Client: The target is a CopY family transcriptional regulator from Pseudomonadota, possibly just one domain: MDGLSRREREIINVLYRVGQATAAQVQEQLADPPSYTTVRTLLTILEGKGHVHHRVDGSRYVYEPAVAREHMGARAVETLLSTFYDNSVELMIAGMLDREEVPAEELDRLAEMIARARKDGR

The starting minibinder is: MSLKELLIALLRRLARAMERSRSPTARRLGVLLYHLSEYVARNGDRIDEDQLERMIDVVEEFVEERREELEEEEEEEEEED

In silico complex, binder last:
Amino acid sequence: MDGLSRREREIINVLYRVGQATAAQVQEQLADPPSYTTVRTLLTILEGKGHVHHRVDGSRYVYEPAVAREHMGARAVETLLSTFYDNSVELMIAGMLDREEVPAEELDRLAEMIARARKDGR
Amino acid sequence: MSLKELLIALLRRLARAMERSRSPTARRLGVLLYHLSEYVARNGDRIDEDQLERMIDVVEEFVEERREELEEEEEEEEEED
């Protein structure tokens, strides 16, 4: 099986951010979401490729990444990059930081670090 | 300071902040961000400066967007109080 499509990668990003989700929850998290039926189809395809698993929770399927327990630790990053992000660190950063909250004092510190480095690099 | 060193420092500071979150999702991502910083440290010589700049740009855009959101929230709270 070839690499992941853009939509498949977006779904994997959602699952890693939230840990587990129903198809409806995945749909809600996608920018410019496709139909519910399309999301279910993509999840089925990802499951057939071995990238996601599901369990039954009441009357619904709940999906999670197949490597969820293996994403703990140093090797998890290399596996996620090669499996889901085309070895693109920028895609991984963007996908992981989307919608995340960081305290204001940390945001100020990060901004100062970037601004200072940009002045020094000119 | 090199772009690689800057990116590593940014990722580690974000990781630390997120690991202190009450959200289990944020804490998990914090652990992953820390290991990502180690990946950059080990492999940074094979990442060209244009890629490092794009990675830093992603962090910067995130920071700027969140700071603007917090400023808007503070203004709204002052008006409501």

Where does it sit?

Consultant: Its three helices cover a mostly helical target surface, roughly Arg69 to Arg118, including a loop around Glu100. All structures and effects on binding here are computed, not measured.

Client: Take binder leucine 3 to lysine and leucine 29 to isoleucine. Leu3 has no lasting contact; Leu29 touches target Arg17, Met96 and Glu100.

Consultant: The pair is predicted to be helpful and becomes the baseline. Ile29 keeps Met96 and Glu100, Lys3 stays free, and binder Arg28 gains a hydrogen bond to target Tyr16's backbone. Neither edit can be credited alone.

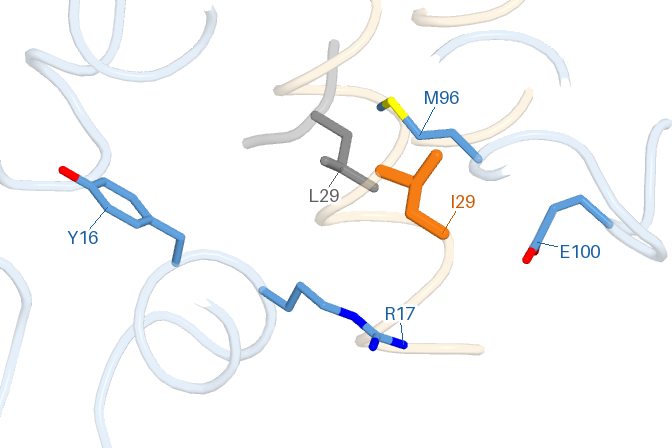
Leucine 29 to isoleucine near target Arg17, Met96 and Glu100, with the old side chain gray, the new orange and target residues blue. The close-ups each come from a single predicted structure, whose polar contacts are dashed; the description keeps to bonds found in a majority of the models.

Client: What about leucine 32 to aspartate and leucine 36 to phenylalanine? Leu32 rests on target Met72, Leu80 and Met96, Leu36 on Val89 and Ile93.

Consultant: The calculation strongly disfavors this. Asp32 only grazes Met72, while Phe36 shifts to target Val77 and Leu81. A charge in this greasy patch is probably costly, though the ring may contribute.

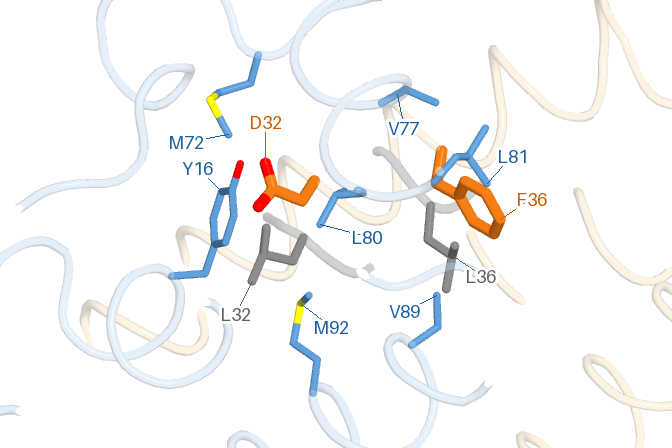
Leucine 32 to aspartate and leucine 36 to phenylalanine near target Met72, Val77, Leu80 and Leu81.

Client: And isoleucine 8 to valine, methionine 18 to leucine and alanine 26 to serine? Ile8 is off the interface; Met18 touches target Glu100, which Ala26 brushes.

Consultant: These are expected to enhance affinity and join the baseline. Val8 stays free, Leu18 keeps its contact, and Ser26 hydrogen-bonds to Glu100. That hydroxyl may help anchor the loop.

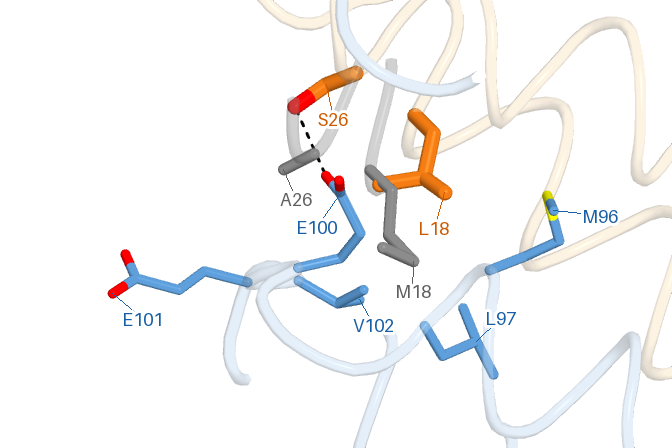
Methionine 18 to leucine and alanine 26 to serine around target Glu100.

Client: Leucine 10 to glutamate with arginine 66 to tyrosine? Leu10 nestles against target Leu110, Met113 and Ile114. Arg66 touches target Leu107 and hydrogen-bonds to the backbone of Leu97, Asp98 and Glu100.

Consultant: Predicted affinity falls sharply, and no reliable pose emerges. Burying a carboxylate is a plausible cause, as is crowding the loop.

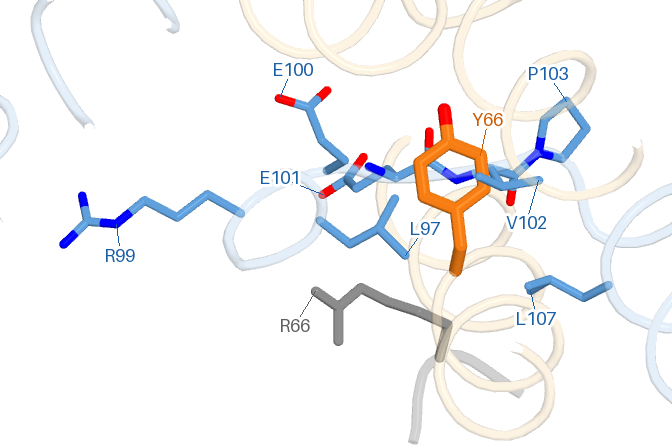
Arginine 66 to tyrosine, overlaid on the earlier pose, near target Leu97, Glu100 and Leu107.

Client: Suppose leucine 10 goes to isoleucine and leucine 14, which touches target Leu110, to glutamine?

Consultant: That is predicted to be very harmful, leaving the placement uncertain. Isoleucine branches closer to the backbone and glutamine is polar; either might spoil the packing.

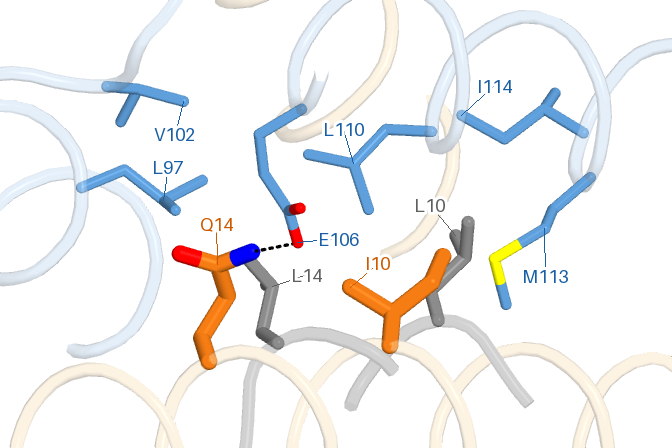
Leucine 10 to isoleucine and leucine 14 to glutamine near target Leu110, Met113 and Ile114.

Client: Arginine 28 to isoleucine, glutamate 53 to serine and arginine 66 to methionine? Arg28 contacts target Val18 and Gly19, Glu53 pairs with target Arg118, and Arg66 holds the loop.

Consultant: Harmless, by prediction, so the baseline stays. Ile28 and Ser53 lose contact, while Met66 lies against target Glu101 and Leu107. The lost polar bonds seem dispensable here, or new packing compensates.

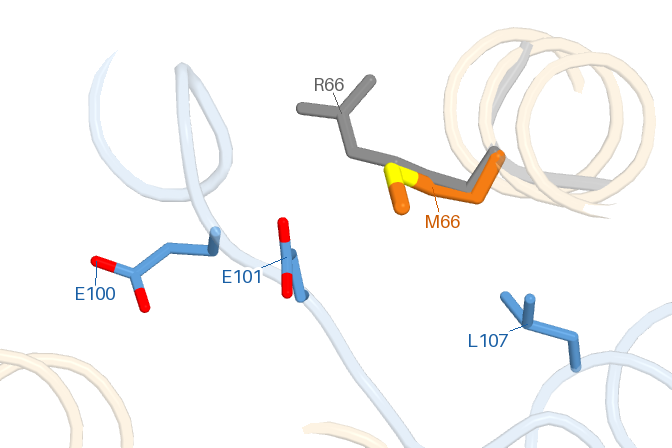
Arginine 66 to methionine near target Glu101 and Leu107, with the old binder overlaid on the new pose.

Client: How about threonine 25 to tyrosine, serine 26 to asparagine and valine 31 to leucine? Thr25 touches target Arg17 and Val18, Ser26 bonds to Glu100, and Val31 skims Met72.

Consultant: The calculation disfavors them. Tyr25 makes only glancing contact, Leu31 nothing lasting, and Asn26 meets Glu100 without the hydrogen bond, which may explain part of the loss.

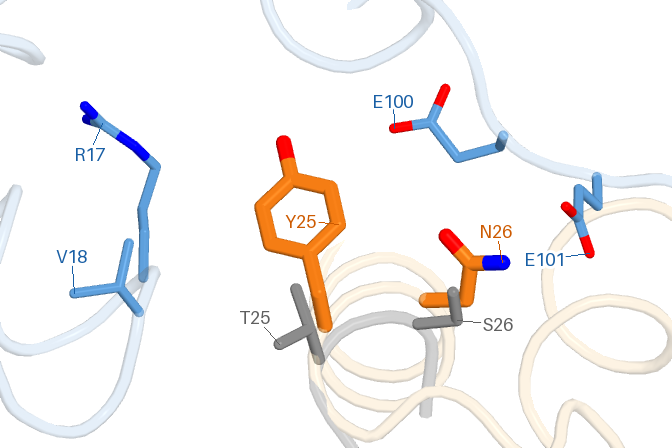
Threonine 25 to tyrosine and serine 26 to asparagine near target Arg17, Val18 and Glu100.

Client: Valine 63 to isoleucine with leucine 70 to alanine? Val63 meets target Leu107, Leu110 and Ala111; Leu70 meets Ala104.

Consultant: Expected affinity hardly moves, and neither is kept. Ile63 retains both leucines while Ala70 loses contact, suggesting that Ala104 is peripheral.

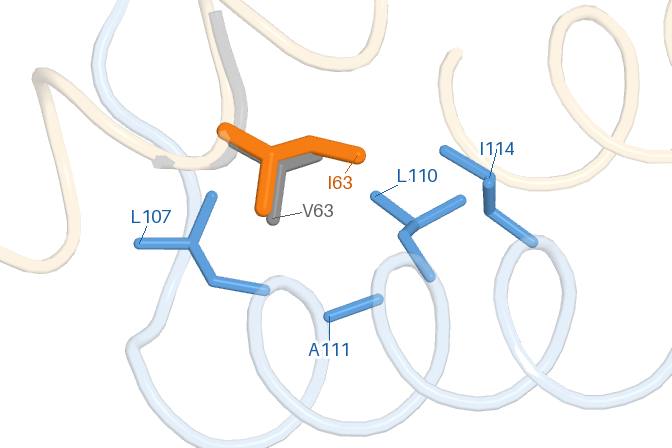
Valine 63 to isoleucine near target Leu107, Leu110 and Ala111.

Client: Glutamate 69 to arginine and aspartate 81 to asparagine? Neither starts with a stable contact.

Consultant: This variant is favored by the calculation and becomes the baseline. Binder Arg69 and Arg66 both form salt bridges with target Glu101; Asn81 stays free. Positive charge probably suits the acidic loop.

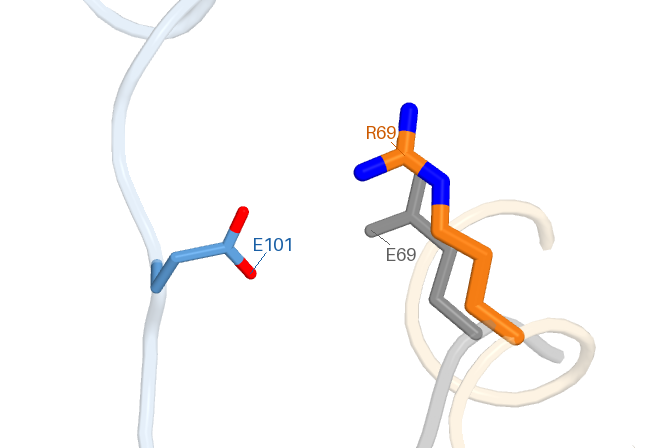
Glutamate 69 to arginine beside target Glu101.

Client: Arginine 13 to glutamine, arginine 28 to threonine and glutamate 53 to aspartate? Arg13 pairs with target Glu106 and touches Arg109 and Leu110. Arg28 skims the target around Tyr16, and Glu53 pairs with Arg118.

Consultant: The prediction is neutral, leaving the baseline unchanged. Gln13 hydrogen-bonds to Glu106, Thr28 remains marginal, and Asp53 loses its partner. Relieving repulsion from Arg109 may offset the lost salt bridges.

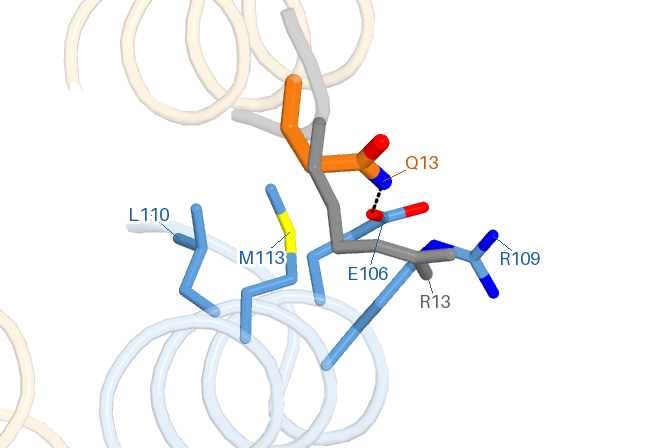
Arginine 13 to glutamine near target Glu106, Arg109 and Leu110.

Client: Lysine 3 to tryptophan, arginine 13 to phenylalanine and arginine 67 to lysine? Lys3 is free, Arg13 pairs with target Glu106, and Arg67 pairs with Asp108 while touching Leu107 and Ala111.

Consultant: These are predicted to be harmless but are not adopted. Trp3 reaches target Arg118, Phe13 spreads from Glu106 to Met113, and Lys67 keeps the salt bridge. Packing apparently can replace charge at position 13.

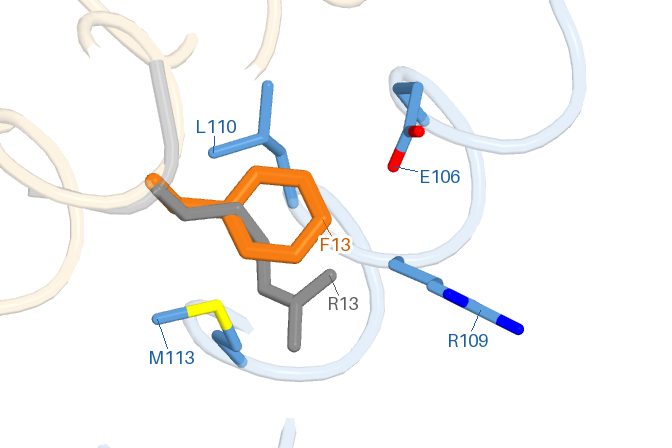
Arginine 13 to phenylalanine near target Glu106, Arg109, Leu110 and Met113.

Client: What if valine 63 to isoleucine accompanies arginine 67 to tyrosine, both beside target Leu107 and Ala111?

Consultant: The calculation shows no real preference, so the baseline holds. Ile63 keeps valine's contacts, and Tyr67 hydrogen-bonds to target Asp108, perhaps substituting for the salt bridge.

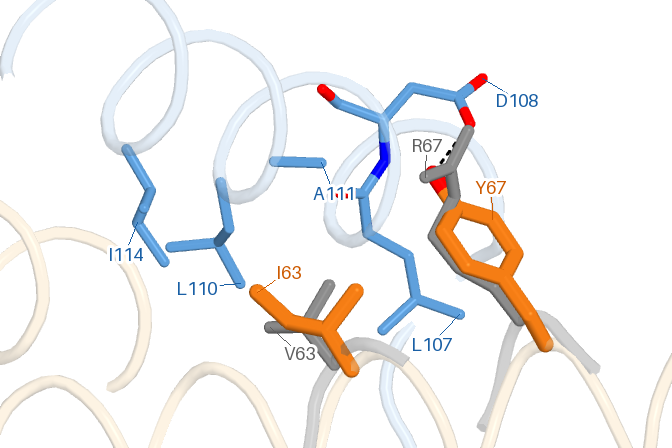
Valine 63 to isoleucine and arginine 67 to tyrosine near target Leu107, Asp108 and Ala111.

Client: Leucine 10 to methionine, leucine 18 to glutamine and methionine 55 to leucine? Leu10 occupies its hydrophobic patch, Leu18 touches target Glu100, and Met55 touches Val89 and Glu90.

Consultant: Together they are expected to reduce affinity. Gln18 hydrogen-bonds to the loop and Leu55 keeps its partners, but Met10 loses target Met113 and binder Arg66 loses its salt bridge. Either loss could matter.

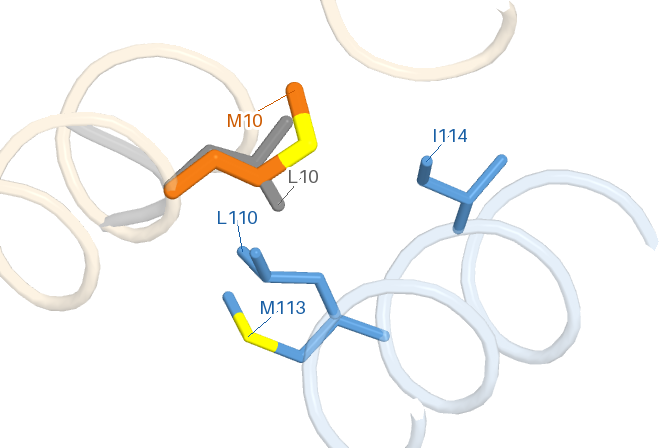
Leucine 10 to methionine near target Leu110, Met113 and Ile114.

Client: Leucine 11 to methionine and leucine 70 to lysine? They touch target Ile93 and Ala104, respectively.

Consultant: Predicted binding is essentially unchanged, as is the baseline. Both contacts survive, and Lys70 adds target Leu107. Flexible chains seem to fit both spots.

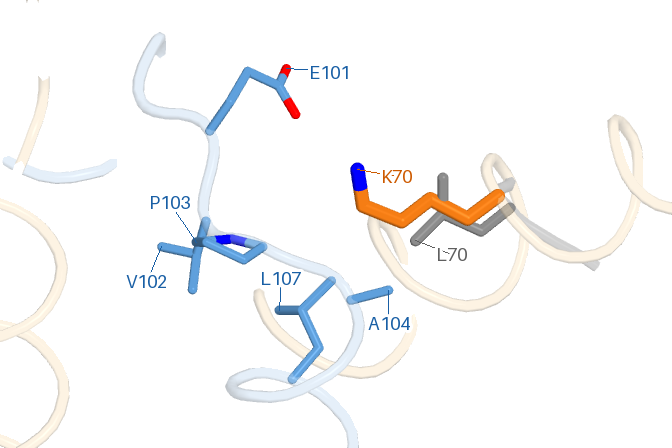
Leucine 70 to lysine near target Ala104 and Leu107.

Client: Alanine 17 to methionine with arginine 66 to glutamine? Ala17 brushes target Val102 and Glu106; Arg66 bonds to the loop backbone and Glu101.

Consultant: This is predicted to be harmful. Met17 packs more fully, and Gln66 bonds to backbone but cannot form the salt bridge. That bridge was absent when methionine was tolerated at 66, so charge may matter more now, or Met17 may be responsible.

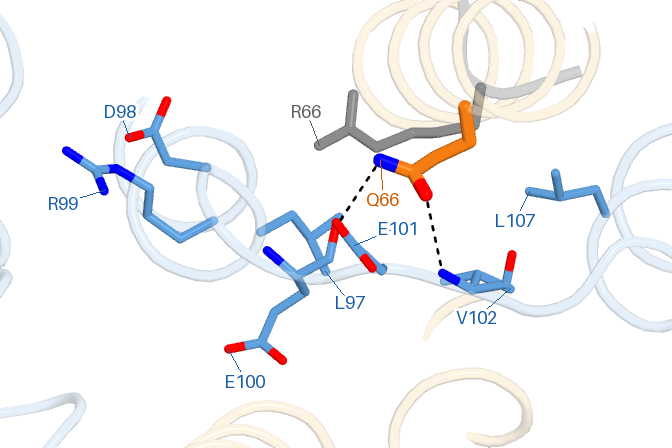
Arginine 66 to glutamine near target Glu100, Glu101 and Val102.

Client: Leucine 10 to lysine, leucine 14 to isoleucine and phenylalanine 62 to leucine? Both leucines touch target Leu110, and Phe62 covers Leu97 and Val102.

Consultant: A large loss of affinity is expected, with no trustworthy pose. Buried charge is a likely culprit, though the other edits also reshape the hydrophobic core.

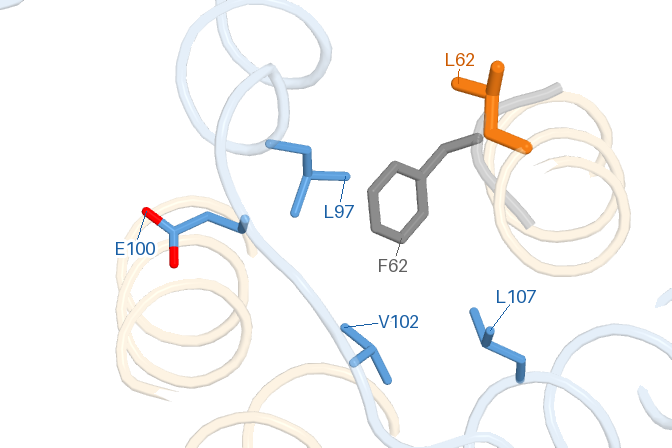
Phenylalanine 62 to leucine, overlaid on the earlier pose, near target Leu97 and Val102.

Client: Valine 31 to tyrosine and methionine 55 to glutamine? Val31 now has no firm contact; Met55 lies against target Val89 and Glu90.

Consultant: The calculation favors these, and they enter the baseline. Tyr31 touches target Gly73 and hydrogen-bonds to its backbone; Gln55 keeps its packing and hydrogen-bonds to Glu90. Both plausibly supply partners for accessible polar groups.

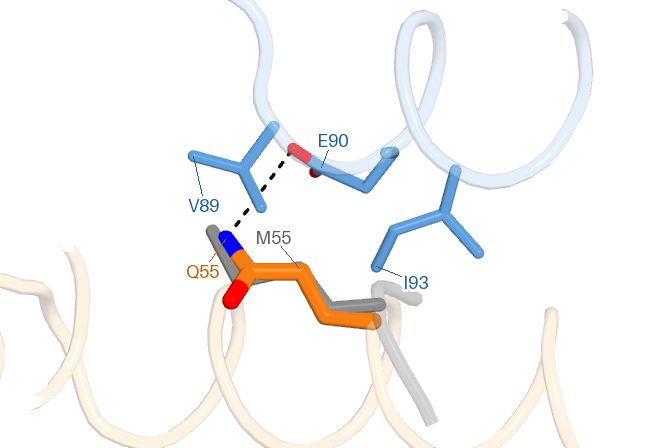
Methionine 55 to glutamine near target Val89 and Glu90.

Client: Leucine 10 to tyrosine and glutamate 53 to leucine, starting from their contacts around target Ile114 and Arg118?

Consultant: They are heavily disfavored by the calculation, and no dependable pose appears. Since other replacements at 53 were tolerated, an oversized Tyr10 is the likelier cause.

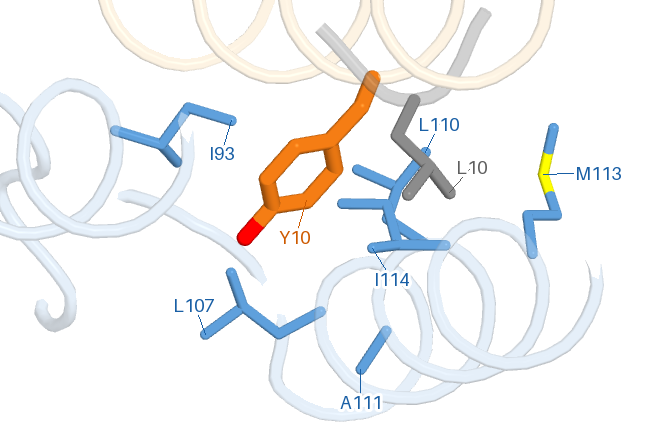
Leucine 10 to tyrosine near target Leu110, Met113 and Ile114.

Client: Which design comes out best?

Consultant: The baseline carrying Lys3, Val8, Leu18, Ser26, Ile29, Tyr31, Gln55, Arg69 and Asn81. It is predicted to bind far better than the start, with a confidently modelled interface: MSKKELLVALLRRLARALERSRSPTSRRIGYLLYHLSEYVARNGDRIDEDQLERQIDVVEEFVEERRERLEEEEEEEEEEN

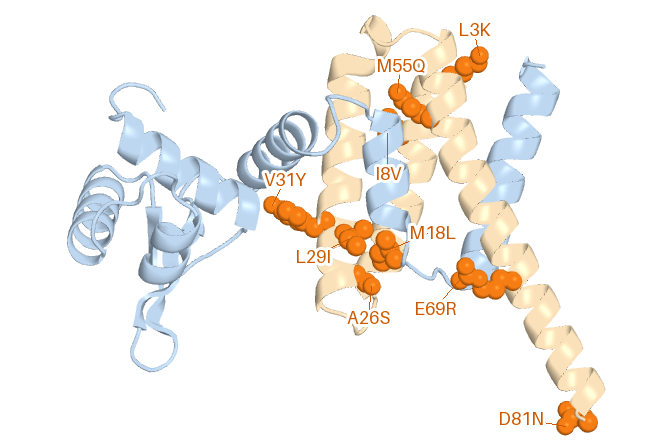
The final complex, target pale blue and binder pale orange, with changed side chains as orange spheres.

Client: So what does this target want?

Consultant: The predictions favor a hydrophobic core: binder Leu10 and Leu14 against target Leu110, Leu32 and Leu36 against the patch spanning Leu80 to Met96, and Phe62 over Leu97. Every variant replacing these fared worse, though always with accompanying edits.

Around that core, they favor polar partners: binder Ser26 for target Glu100, Arg66 and Arg69 for Glu101, Gln55 for Glu90, and Tyr31 for Gly73's backbone. Binder positions 13, 28, 67 and 70 look forgiving. What they disfavor most is charge in the core and any departure from leucine at position 10.